The starting design is a nanobody that sits against a HicB-family antitoxin, the antitoxin component of a toxin-antitoxin system. Residues are numbered sequentially along each chain, not by an antibody scheme.

Target: MQRIFYPCEISQDEEGYQVQFTDFPEGFTDGDSLEEAITNARDLLGALLFSYLKHGKDLPSATVPEDSSKNVYFIEAWPDLIRDKVSNQAVKKTLTIPKWLNDIAEERNVNFSAVLQRGIKEYCGL

Starting design: EVQLVESGGGLVQAGGSLRLSCVASGIIFSNNPMAWYRQPPGNERDWVATIGRKHTGYADSVKGRFTVSRDNAKNTLYLQMNSLEPEDTATYYCWDLWNNIWGQGTLVTVSS

The binder's CDR2 lies along a target strand: T50 rests on F28, while R53, K54 and H55 all form backbone hydrogen bonds with D30. Binder R53 also makes salt bridges to target D32 and E36, and binder H55 hydrogen bonds to target D13. On either side, framework W47 covers target P25 and E26, and CDR3's L97 meets L44 on a target helix. All structures and changes in binding described here come from computation, not experiment.

What happens when the first round makes K54N and H55Q in the binder's CDR2?

Prediction: The pair is expected to hurt binding badly. The lysine lay against target E15, and the histidine nestled among E15, G16, Q18, F28 and D30. The variant has no reliable pose. Losing a positive charge beside acidic residues may matter, but the substitutions cannot be judged separately.

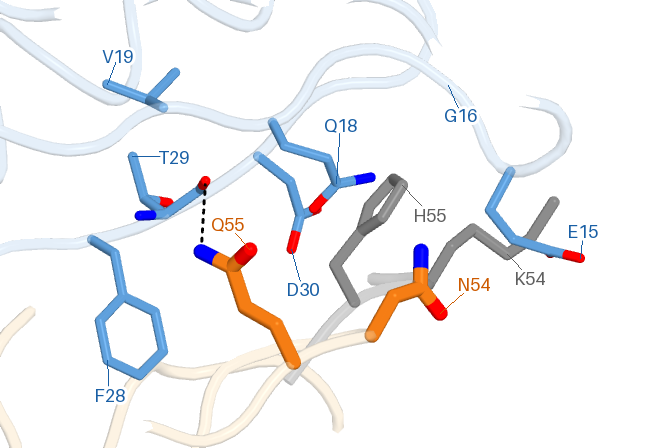
K54N and H55Q near target E15, Q18, F28 and D30, with old side chains gray, new ones orange and target residues blue. The close-ups each come from a single predicted structure, whose polar contacts are dashed; the discussion ignores those that don't recur across predictions.

How does the binder fare with H55V and T56W in CDR2, plus W95Y in CDR3?

Prediction: Binding is predicted to diminish sharply. Valine lacks the histidine's side-chain hydrogen bonding, while T56 and W95 only grazed target F28 and A47, respectively. With no dependable placement to inspect, the cause remains open.

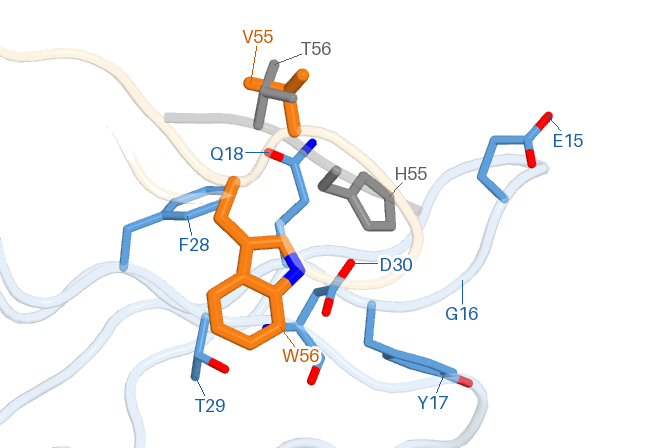
H55V and T56W laid onto the earlier pose, near target Q18, F28 and D30.

What does T50D do on its own in CDR2?

Prediction: It is expected to hurt greatly. The threonine rested on target F28, and the variant finds no convincing pose. Aspartate probably suits this spot poorly, since it would put a negative charge against an aromatic ring and near target E26.

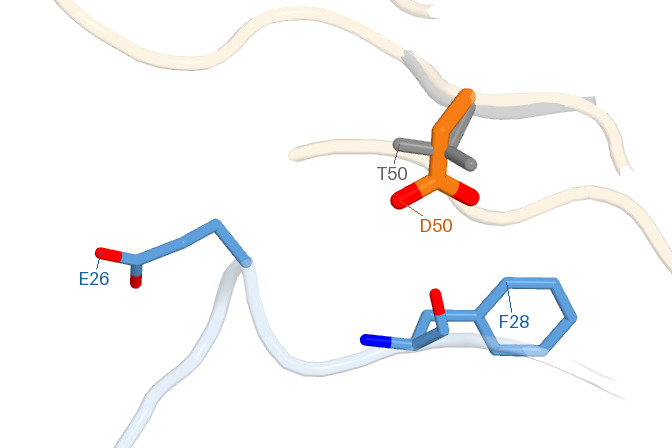
T50D laid onto the earlier pose, beside target E26 and F28.

And R53Y, in the same loop?

Prediction: This substitution is predicted to diminish binding. Arginine paired with target D32 and E36, which neutral tyrosine cannot do through salt bridges. The new pose is uncertain, but this acidic patch seems to favor a positive partner.

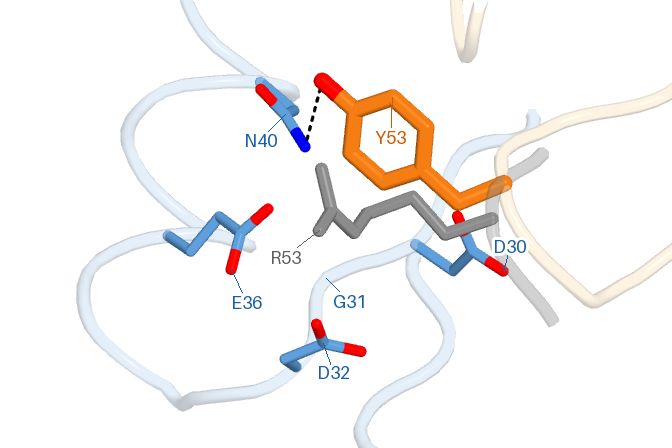
R53Y near target D30, D32 and E36.

Suppose CDR2 takes T50I and G57R together?

Prediction: Binding is expected to stay about the same. Isoleucine keeps the contact with target F28 and adds E26. Arginine lies across F28, which glycine hardly reached, and hydrogen bonds to target Q18. Position 50 appears to accept a nonpolar residue, but the starting design remains the current lead.

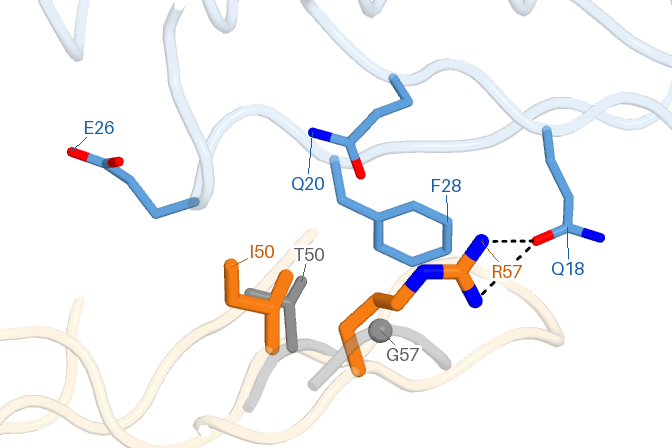
T50I and G57R with target Q18, Q20, E26 and F28.

What follows from G52A and R53G, neighbors in CDR2?

Prediction: Together they are expected to hurt severely. G52 only brushed target D30, whereas R53 supplied the salt bridges to D32 and E36. No trustworthy pose emerges. Removing the arginine is a plausible cause, consistent with R53Y, though it is not isolated here.

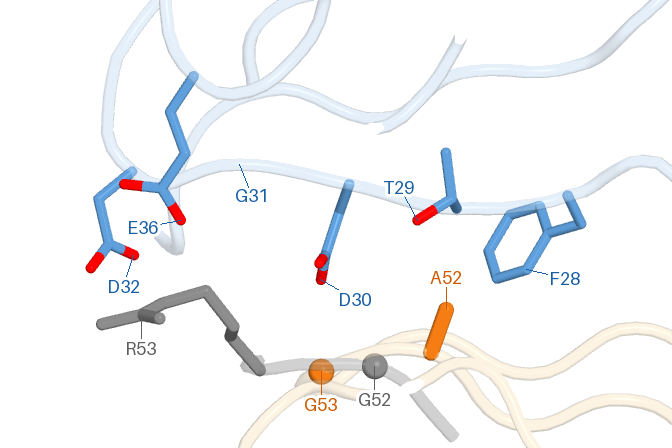
G52A and R53G near target F28, D30, D32 and E36.

Where does G57K alone leave the binder?

Prediction: Predicted binding is essentially unchanged. Where glycine scarcely met target F28, lysine leans on the ring and hydrogen bonds to target Q20. A flexible side chain may pay for such contacts in lost freedom, and the substitution is not kept.

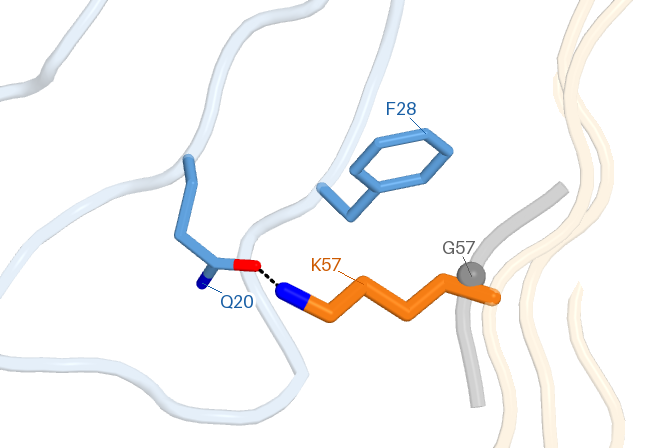
G57K with target Q20 and F28.

What about G52A paired with H55F?

Prediction: The combination is expected to hurt binding. Alanine now touches target T29. Phenylalanine lies against target D13, Q18 and D30 and keeps the backbone hydrogen bond, but loses the histidine's other hydrogen bonds. A large nonpolar ring may fit these polar surroundings poorly, though the alanine could contribute too.

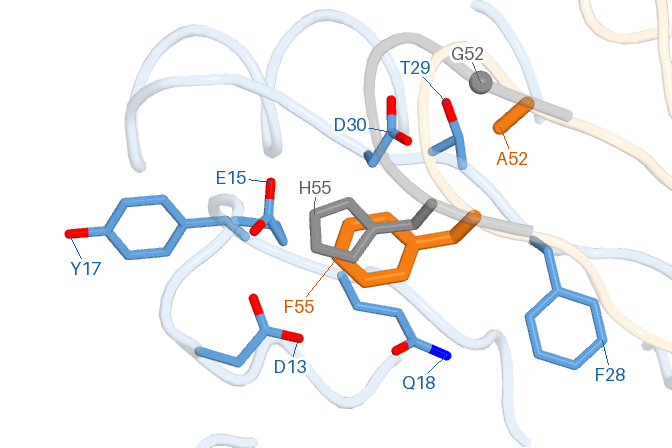
G52A and H55F near target D13, Q18, T29 and D30.

How does T56I play out in CDR2?

Prediction: No real change in binding is expected. Threonine and isoleucine both just skim target F28, so the added hydrophobicity seems to have little to work on. The current lead stays as it is.

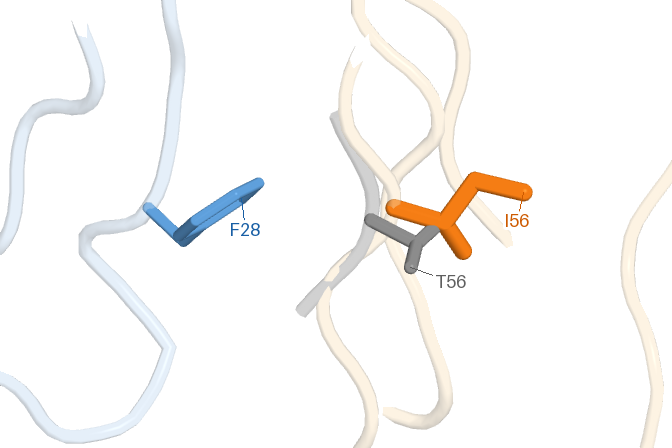
T56I beside target F28.

What comes of combining G52A and T56I with N100D in CDR3?

Prediction: This set is predicted to boost binding greatly. N100 had no lasting contact, but aspartate hydrogen bonds to the target's S51 and H55 and forms a salt bridge with the target's K54. Alanine fits against target F28, T29 and D30, while I56 stays peripheral. Binder T50 gains a hydrogen bond to the backbone of target E26, and binder W98 settles on target D43 and A47.

The charge pairing on the helix is an attractive explanation, but neither N100D nor G52A is tested alone. All three substitutions pass into the current lead.

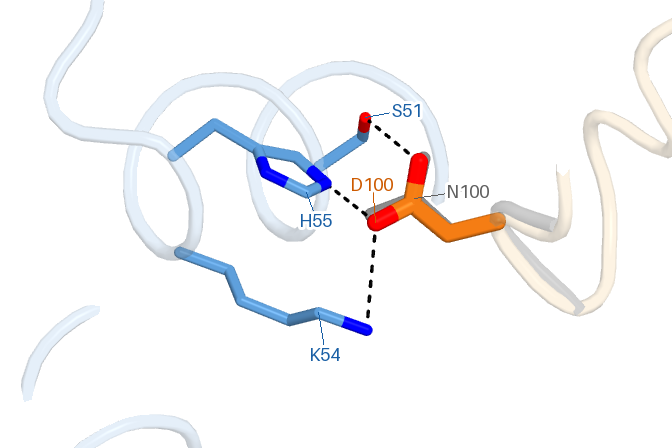
N100D with target S51, K54 and H55, the old binder laid onto the new pose.

What is the effect of L97I in CDR3?

Prediction: It is expected to help. In the current lead, leucine only brushes target E26, L44, A47 and L48, whereas isoleucine sits firmly on L44. Branching closer to the backbone may suit this hydrophobic helix face. L97I is carried forward.

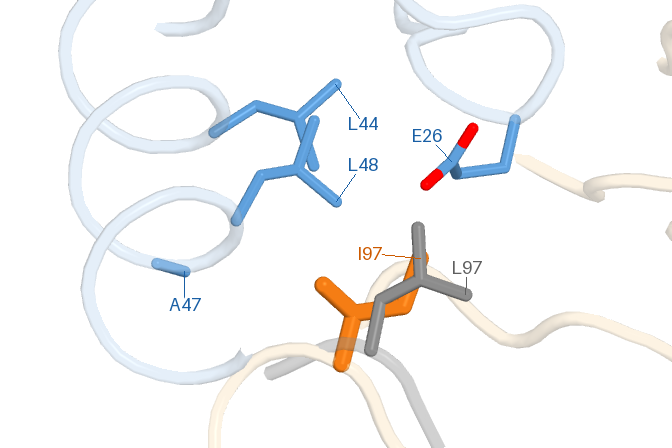
L97I near target E26, L44, A47 and L48.

Moving to CDR1, what does P33V bring?

Prediction: Binding is expected to hold roughly level. Proline and valine both contact target L44, and their similar size and nonpolar character may make them interchangeable here. Proline stays.

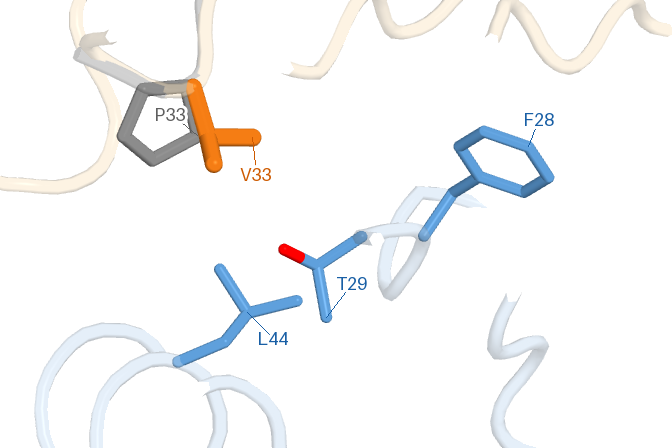
P33V near target F28, T29 and L44.

How does the current lead respond to A52S, I56L and D100S?

Prediction: The trio is predicted to diminish binding heavily. S52 trades alanine's close packing for a hydrogen bond to target D30, and L56 remains marginal. S100 touches target F50 and S51 but loses the aspartate's hydrogen bonds and salt bridge. Binder R53 also gives up its backbone bond to D30, though it gains a salt bridge there. Changes in either loop could be responsible.

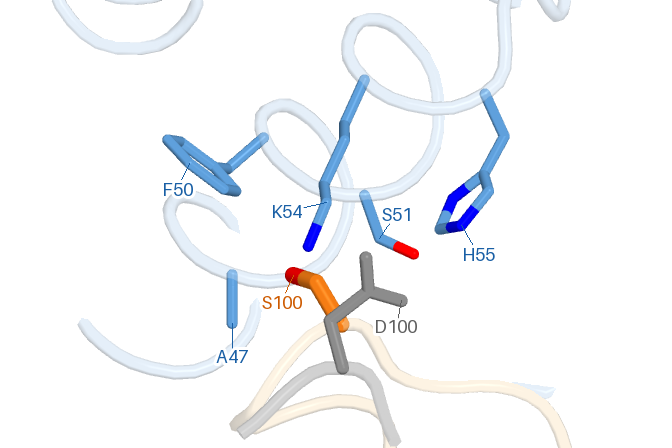
D100S near target F50, S51, K54 and H55.

And to P33T, T50I and D100T, one in each CDR?

Prediction: These are expected to hurt considerably, and the pose shifts. T33 exchanges proline's contact with target L44 for a hydrogen bond to T29. I50 stays on target F28, but the bond to E26's backbone goes, as does framework Y37's hold on E26. T100 rests on target F50 without the salt bridge. Both rounds that remove D100 fare badly, suggesting its charge matters without proving it.

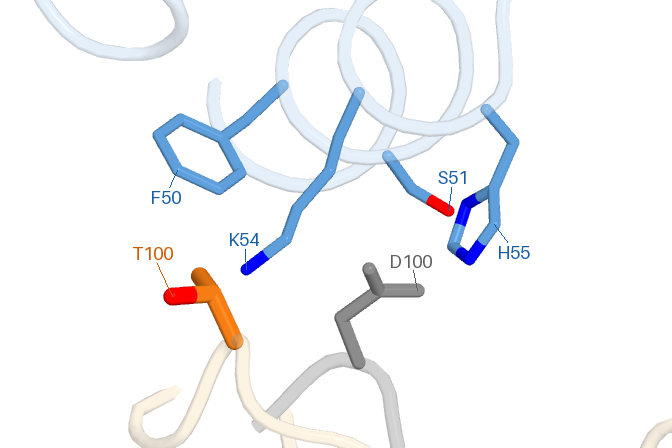
D100T near target F50, S51, K54 and H55.

What happens with H55A alone in the binder's CDR2?

Prediction: Binding is expected to be little affected. Alanine gives up the histidine's reach to target D13, E15, G16 and Q18, yet touches T29 and D30 and keeps the backbone hydrogen bond. Meanwhile, binder R53 switches a salt bridge from target E36 to D30. The histidine's many contacts thus seem dispensable in this background, although the current lead retains it.

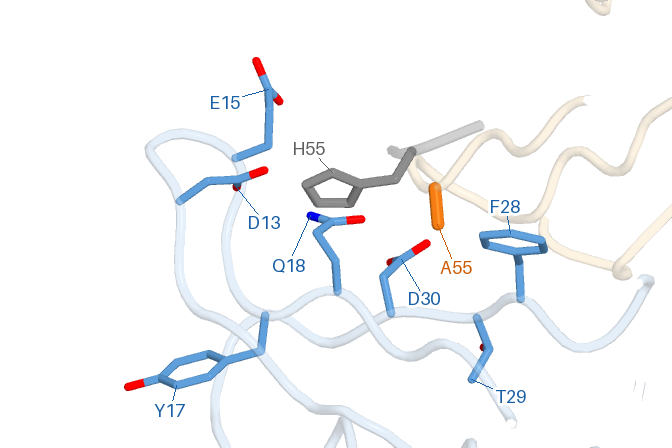
H55A near target D13, Q18, T29 and D30.

How do K54N and H55R fare at those CDR2 positions?

Prediction: A large drop in binding is predicted. Asparagine keeps the backbone bond to target D30 but loses lysine's salt bridge to D32. Arginine pairs with target D13, yet the backbone bonds from binder positions 53 and 55 to D30 disappear. Disturbed strand pairing may outweigh the new salt bridge, though K54N, never tested alone, could share the blame.

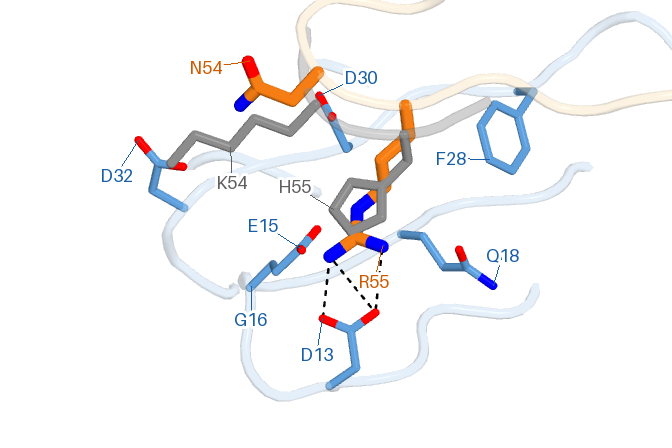
K54N and H55R near target D13, E15, D30 and D32.

What results from G57K in CDR2 with W98H in CDR3?

Prediction: The two are predicted to boost binding. Lysine again reaches target Q20 and F28. Histidine keeps tryptophan's contacts with target D43 and A47 and adds L44, although binder P33 leaves L44 and Y37 loses its hydrogen bond to target E26. A smaller, more polar ring may suit this partly acidic spot. G57K was neutral earlier, which points toward W98H, but the background has since changed. Both join the current lead.

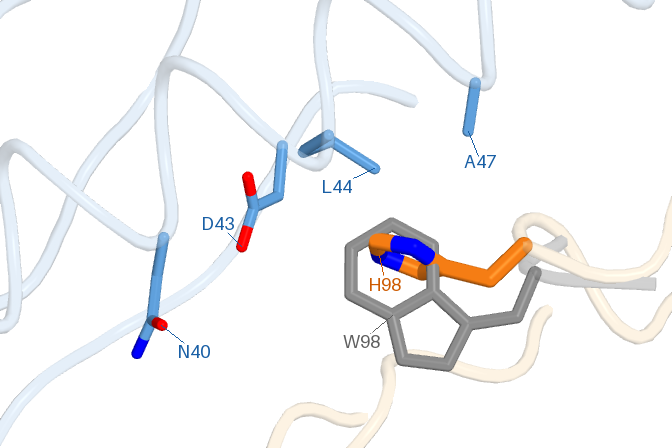
W98H near target N40, D43, L44 and A47.

What does P33Y do in CDR1?

Prediction: It is expected to hurt binding. Proline now touches target T29, while tyrosine also reaches D43 and L44 and hydrogen bonds to N40's backbone. However, binder H98 loses target D43 and binder Y37 loses E26. Since valine was tolerated, the larger ring may be crowding its neighbors. It is not kept.

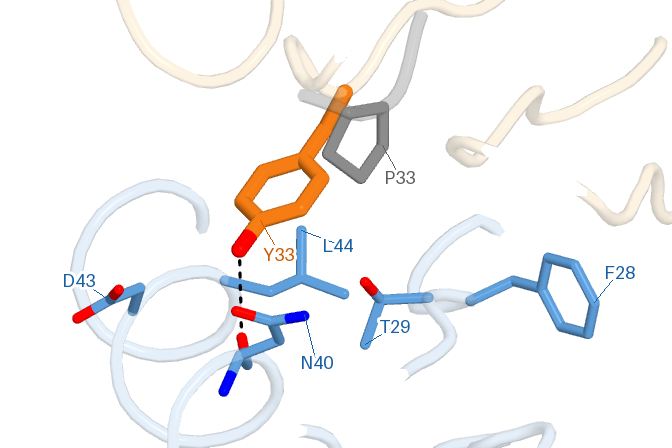
P33Y near target T29, N40, D43 and L44.

The best design overall carries G52A, T56I, G57K, L97I, W98H and N100D. It is predicted to bind far better than the start, with a confidently modelled interface.

Final design: EVQLVESGGGLVQAGGSLRLSCVASGIIFSNNPMAWYRQPPGNERDWVATIARKHIKYADSVKGRFTVSRDNAKNTLYLQMNSLEPEDTATYYCWDIHNDIWGQGTLVTVSS

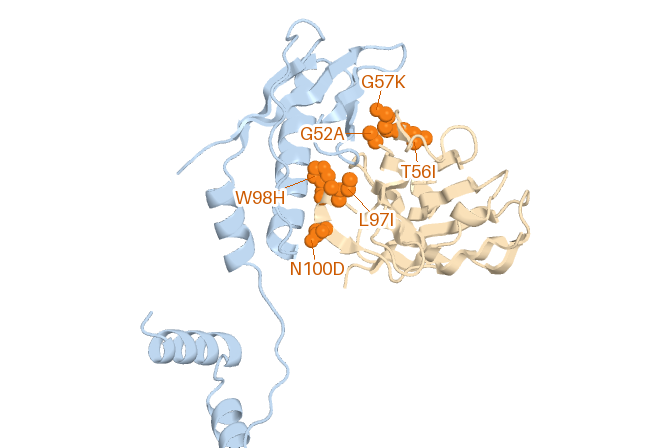
The whole final complex, with the target pale blue, the binder pale orange and side chains that differ from the start as orange spheres.

The predictions favor a binder that grips both the target's strand and its helix. Along the strand, they favor backbone hydrogen bonds from binder positions 53 to 55 to target D30, with positive R53 and K54 facing target D32. Target F28 is covered by an uncharged residue at 50, a small alanine at 52 and lysine at 57, while framework Y37 and W47 rest on target E26. Binder position 55 accepts histidine or alanine, and 56 contributes little contact.

On the helix, the favored pattern is hydrophobic W95 and I97 against target L48, with I97 also on L44, a compact H98 beside target D43, and negative D100 facing the target's S51, K54 and H55. Some of these preferences rest on combined substitutions. The predictions argue against aspartate at binder position 50, a bulky ring at 33, and designs that give up the charges at 53, 54 or 100, even when new contacts appear in exchange.